The target, a CHAD domain-containing protein from Bacillales: MENLTAEEKQQSVEAFKSIIRKSEKALSHMKTDAPQTRLLEKRMKAARIGAETLLARWEGRELDVCKTDLIEAKKELASLLLTLPSFLKRSKEGSGQRTYIMRRIEAIKVAVFYLDDLIEKIE

The starting binder, a nanobody: QVQLVESGGGLVQAGGSLRLSCAASGFYFQLYDMHWYRQAPGKEREWVAAIKFSGDSTHYADSVKGRFTISRDNAKNTVYLQMNSLKPEDTAVYYCNVDRKLRTRGPNNYWGQGTQVTVSS

The two are predicted to dock like this:
């Protein structure tokens, strides 16, 4: 996890930006305070915390997020890992779509790893 | 640390134009919606404009629609407010704002120190 290249680091952050962008677009097509709206809002919050966790780790700065919110973000990001393998299975080998899905999976794994480490250090 | 620094304020005659800038640091700017607020002497702070993190959607208070344009440059971590057809009623300290939406409790809102805009008749 600590051996990512500059390109891999950028790809990981771009993966989270893509998750946030897609979630925001989905929200713009939804009505009011439905359960699906709240799920997407939780996903967007988790993706923001994920990206900030990566950036804070690599820049050596502290992330001003409480333990409860870090735990919830990790939970939401981990749930994405349950669904992404099915999208990968349906994608064509060697395709750009498959590459994008793989980059999301890898970014989330790195973020969950860093979140685990961070949560363990907070009393 | 989150830091927002406004600039570009000044004295201008009614009908004139100003462009405000807000330089952001200490957070991943590209992930967040940005806002401008203003506060005139003796009044409550009021919302002026917002821009979504993607840059695709902008929103304005009725009092400034058609005269002000909010924009952003994610490569420079900067949000702008182009103010045209200025009126004496636009006289205020203008504040840049971000709601990071990362915490259930505690501060999520961050403000700059503000930049004074004075519109003379």

The site is a charged helical surface with hydrophobic patches around target Ile20 and Leu55, bordered by a target loop spanning Arg61 to Cys66. Both chains are numbered sequentially, without an antibody scheme. Every structure and binding outcome here comes from prediction, and nothing is measured. Each mutant swaps binder residues in the baseline, the best design so far.

What happens when tyrosine 28, in CDR1, changes to phenylalanine? The mutant is predicted to bind more tightly and becomes the baseline. Tyrosine rests against target Glu52 and Leu55, while phenylalanine also reaches Ala56, Glu59 and Arg61. Shedding the hydroxyl probably lets the ring settle better on this partly hydrophobic patch.

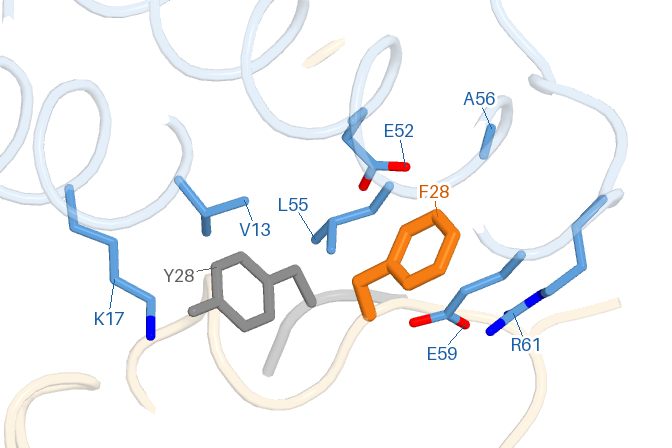
Tyrosine 28 (gray) to phenylalanine (orange), with target residues including Glu52, Leu55 and Ala56 in blue. Only one of the repeated predictions is pictured each time, with dashes for its possible hydrogen bonds; the text follows the consensus of the predictions, so the two can differ.

How does glutamine 30 to glutamate fare in CDR1? It comes out behind in the prediction. Glutamine hydrogen-bonds to target Lys17, whereas glutamate only leans against it. An opposite charge nearby does not guarantee a salt bridge.

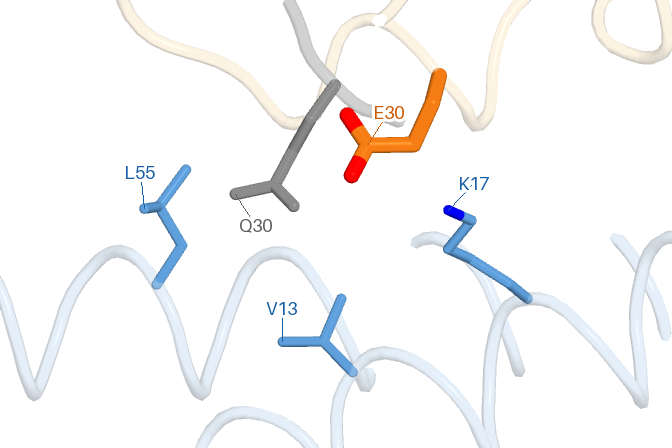
Glutamine 30 to glutamate, with target Val13, Lys17 and Leu55.

What about phenylalanine 27 to leucine, also in CDR1? Predicted binding is essentially unchanged, so the baseline stays. Both side chains merely graze target Arg61, suggesting that the ring contributes little.

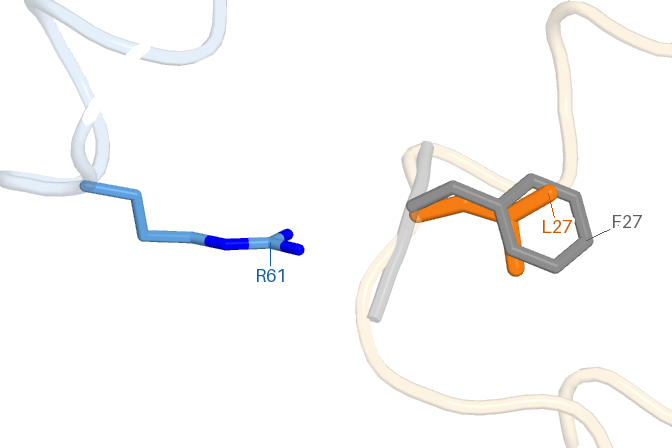
Phenylalanine 27 to leucine, beside target Arg61.

What does phenylalanine 28 to proline do? The predicted effect is negative. Proline still meets target Glu52 and Leu55 but loses Ala56, Glu59 and Arg61. It is probably too small to cover the patch, and may also constrain the loop.

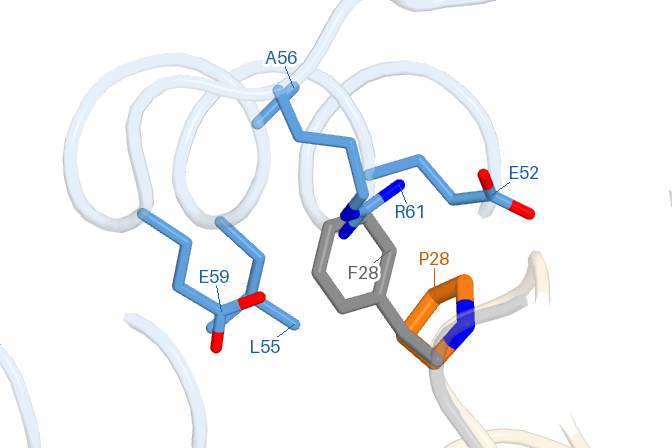
Phenylalanine 28 to proline, with target Glu52, Leu55, Ala56, Glu59 and Arg61.

What if serine 57 to glutamate in CDR2 accompanies arginine 103 to asparagine and threonine 104 to serine in CDR3? This mutant comes out ahead in the prediction, and all three swaps carry forward. Glu57 forms a salt bridge with target Arg21, where serine had no lasting contact. Asn103 gives up a salt bridge with target Asp64, keeps the hydrogen bond to its backbone and adds another to the backbone of Cys66. Ser104 retains hydrogen bonding to target Asp69 but loses Lys45. No single swap can take the credit.

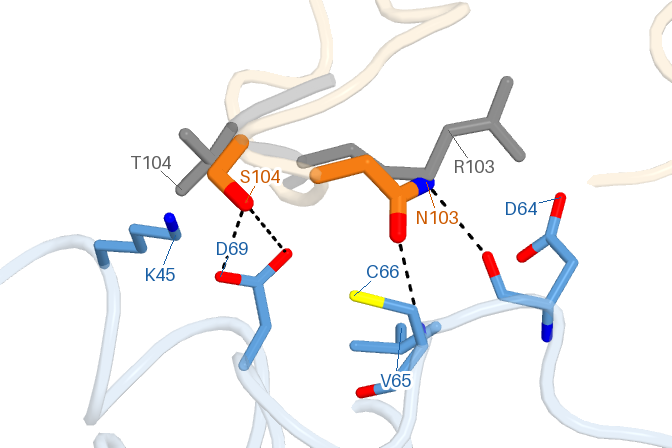
Arginine 103 to asparagine and threonine 104 to serine, with target Lys45, Asp64, Cys66 and Asp69.

How do glutamate 57 to arginine, lysine 101 to asparagine and asparagine 103 to arginine fare together? The mutant is predicted to bind more weakly. Arg57 replaces a salt bridge with positive charge beside target Arg21 and Lys25, a plausible penalty, though not an isolated one. In CDR3, Arg103 regains its bridge to target Asp64 but loses the backbone hydrogen bonds, and position 101 still only brushes target Lys45.

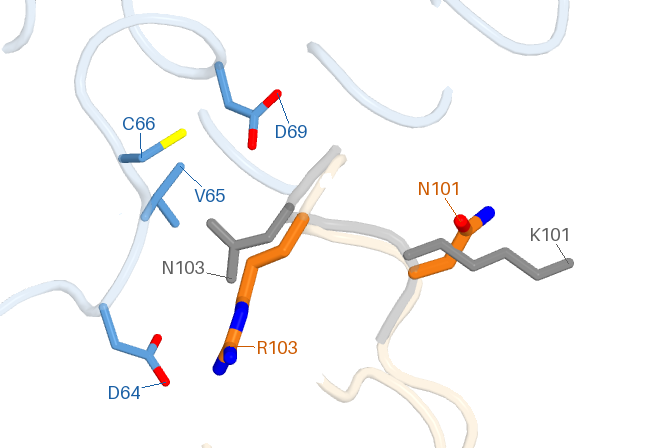
Asparagine 103 to arginine and lysine 101 to asparagine, with target Asp64, Val65, Cys66 and Asp69.

What follows from phenylalanine 28 to leucine and aspartate 33 to isoleucine in CDR1, plus leucine 102 to proline in CDR3? The predicted effect is strongly negative, and the binder can no longer be placed reliably. In the baseline, Phe28 covers the target's Leu55 patch, Asp33 sits near the like-charged target Glu24, and Leu102 lies against target Arg48, Glu52 and Val65. Disturbing hydrophobic contacts in both loops may outweigh any relief of repulsion, but the effects cannot be separated.

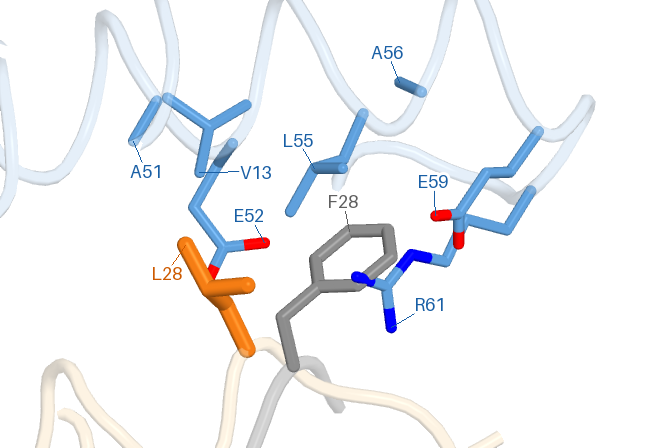
Phenylalanine 28 to leucine, with target residues including Glu52, Leu55 and Ala56.

What does a charge reversal in CDR2, lysine 52 to glutamate, bring? The prediction is about level, and lysine stays. In this baseline it hardly reaches target Arg21 and Glu24. Glutamate puts like charge near target Glu24 at no evident cost, perhaps because water screens it.

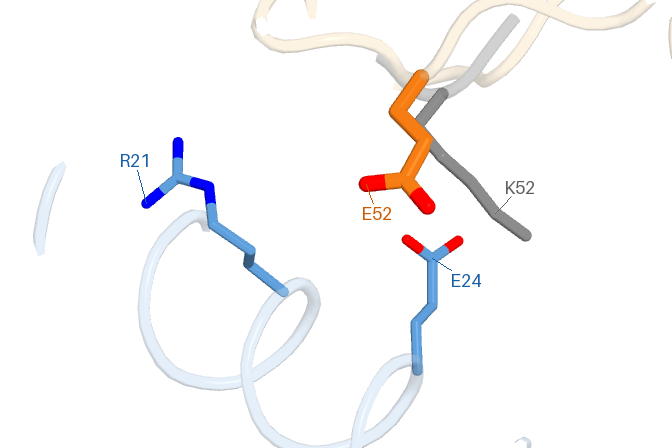
Binder lysine 52 to glutamate, with target Arg21 and Glu24.

And leucine 31 to arginine, in CDR1? It comes out far behind in the prediction, with no dependable binding arrangement. Leucine nestles among target Lys17, Ala51, Glu52 and Leu55, a space that probably cannot accommodate a long, charged side chain.

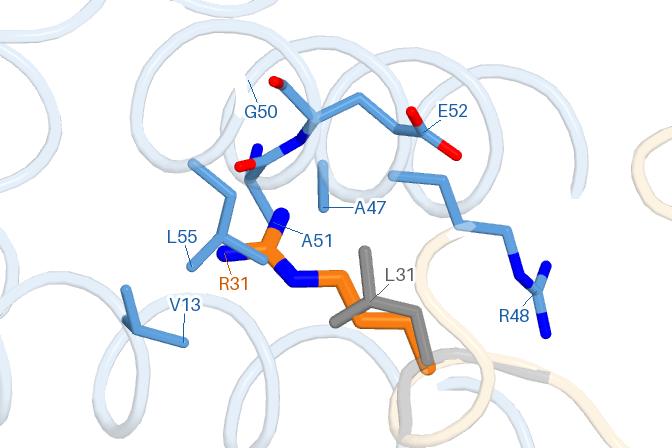
Leucine 31 to arginine, overlaid on the baseline's pose, with target residues including Ala51, Glu52 and Leu55.

How does phenylalanine 28 to tyrosine fare in the current baseline? This reversion is predicted to bind more weakly. Tyrosine picks up target Val13 and Ala51 and a backbone hydrogen bond with Glu52, but leaves Ala56, Glu59 and Arg61. Again the hydroxyl seems to shift the ring.

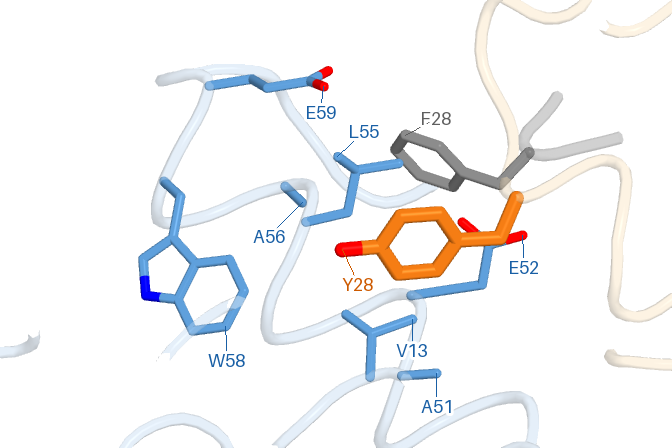
Phenylalanine 28 to tyrosine, with target residues including Val13, Ala51, Glu52 and Leu55.

What comes of arginine 100 to glutamine, in CDR3? Predicted binding holds about steady, and the baseline stands. Salt bridges to target Glu52 and Asp64 give way to faint contact with Arg48 and Glu52. Those bridges may barely repay the cost of stripping water from their charges.

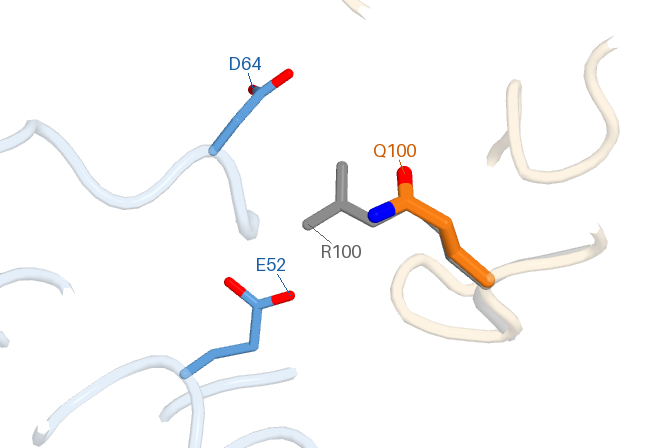
Arginine 100 to glutamine, with target Glu52 and Asp64.

What about lysine 101 to proline, next door? The predicted effect is positive, and proline joins the baseline. Neither residue does more than skim target Lys45. Elsewhere, the backbone of binder Phe27 gains a hydrogen bond to target Arg61, binder Gln30 meets target Leu55, and binder Arg100 bonds to the backbone of target Asp64. Proline may act indirectly, stiffening CDR3 in a suitable shape.

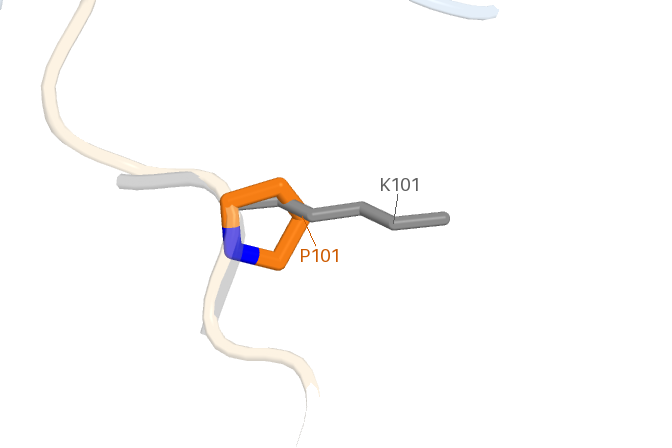
Lysine 101 to proline, with no target residue near enough to draw.

How does tyrosine 32 to arginine fare in CDR1? It falls behind in the prediction. Tyrosine lies against target Arg48 and Glu52 and hydrogen-bonds to the latter. Arginine forms a salt bridge with Glu52 but brings positive charge against Arg48, while binder Arg100 loses its own bridge to that glutamate. Repulsion and competition could both contribute.

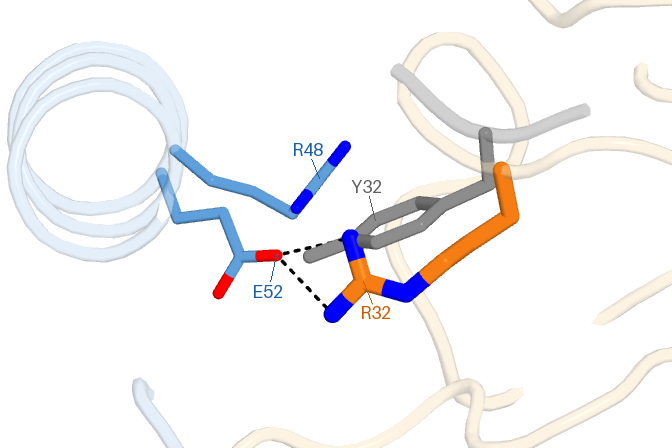
Tyrosine 32 to arginine, with target Arg48 and Glu52.

What is the effect of asparagine 103 to tyrosine? Weaker binding is predicted. The ring touches target Lys45, Arg48, Ile49, Glu52 and Val65, but forfeits the hydrogen bond to the Cys66 backbone. Binder Phe27 and Arg100 also lose their links to target Arg61 and Glu52, respectively. The added bulk apparently fails to make up for these polar contacts.

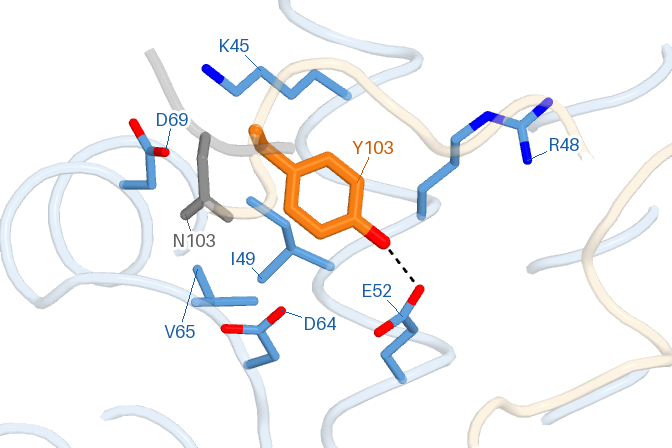
Asparagine 103 to tyrosine, with target residues including Lys45, Arg48, Ile49 and Val65.

What does phenylalanine 53 to tyrosine do in CDR2? Its predicted effect is negative. Phenylalanine spans target Lys17, Ile20 and Arg21, whereas tyrosine keeps only Lys17. The hydroxyl may be unwelcome near hydrophobic Ile20.

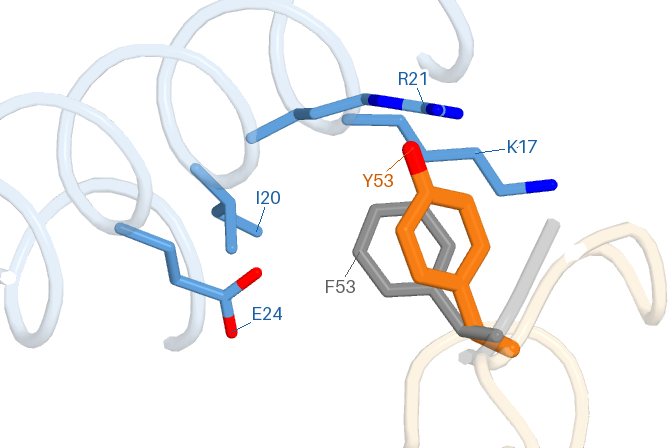
Phenylalanine 53 to tyrosine, with target Lys17, Ile20, Arg21 and Glu24.

The best design carries Phe28, Glu57, Pro101, Asn103 and Ser104, and is predicted to bind far more tightly than the start: QVQLVESGGGLVQAGGSLRLSCAASGFFFQLYDMHWYRQAPGKEREWVAAIKFSGDETHYADSVKGRFTISRDNAKNTVYLQMNSLKPEDTAVYYCNVDRPLNSRGPNNYWGQGTQVTVSS

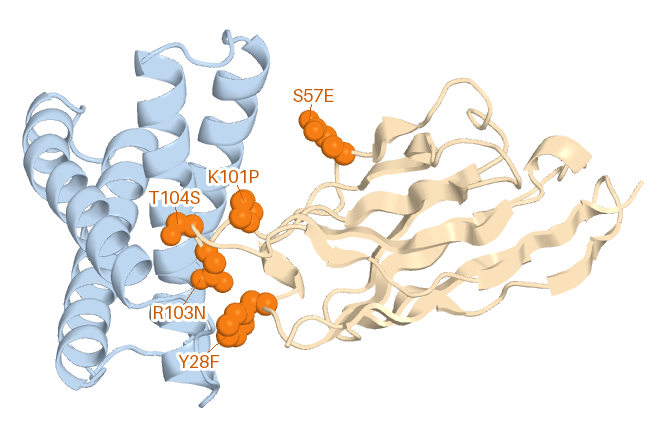
The final complex, with the target pale blue, the binder pale orange and the changed side chains as orange spheres.

Against this target, the predictions favor hydrophobic binder anchors: Phe28 and Leu31 around target Leu55, Phe53 at target Ile20, and probably Leu102 near target Val65. Around them, they favor neutral hydrogen-bonding residues, with binder Gln30, Tyr32 and Asn103 meeting target Lys17, Glu52 and the Cys66 backbone, and a proline at binder position 101. Binder Glu57 and Ser104 are supported only as part of a group. Ser104 holds target Asp69, but the Glu57 bridge is not among the final contacts. Binder positions 27, 52 and 100 tolerate the swaps tried. The predictions argue against tyrosine at 28, 53 or 103, proline at 28, glutamate at 30, and arginine at 31, 32 and possibly 57.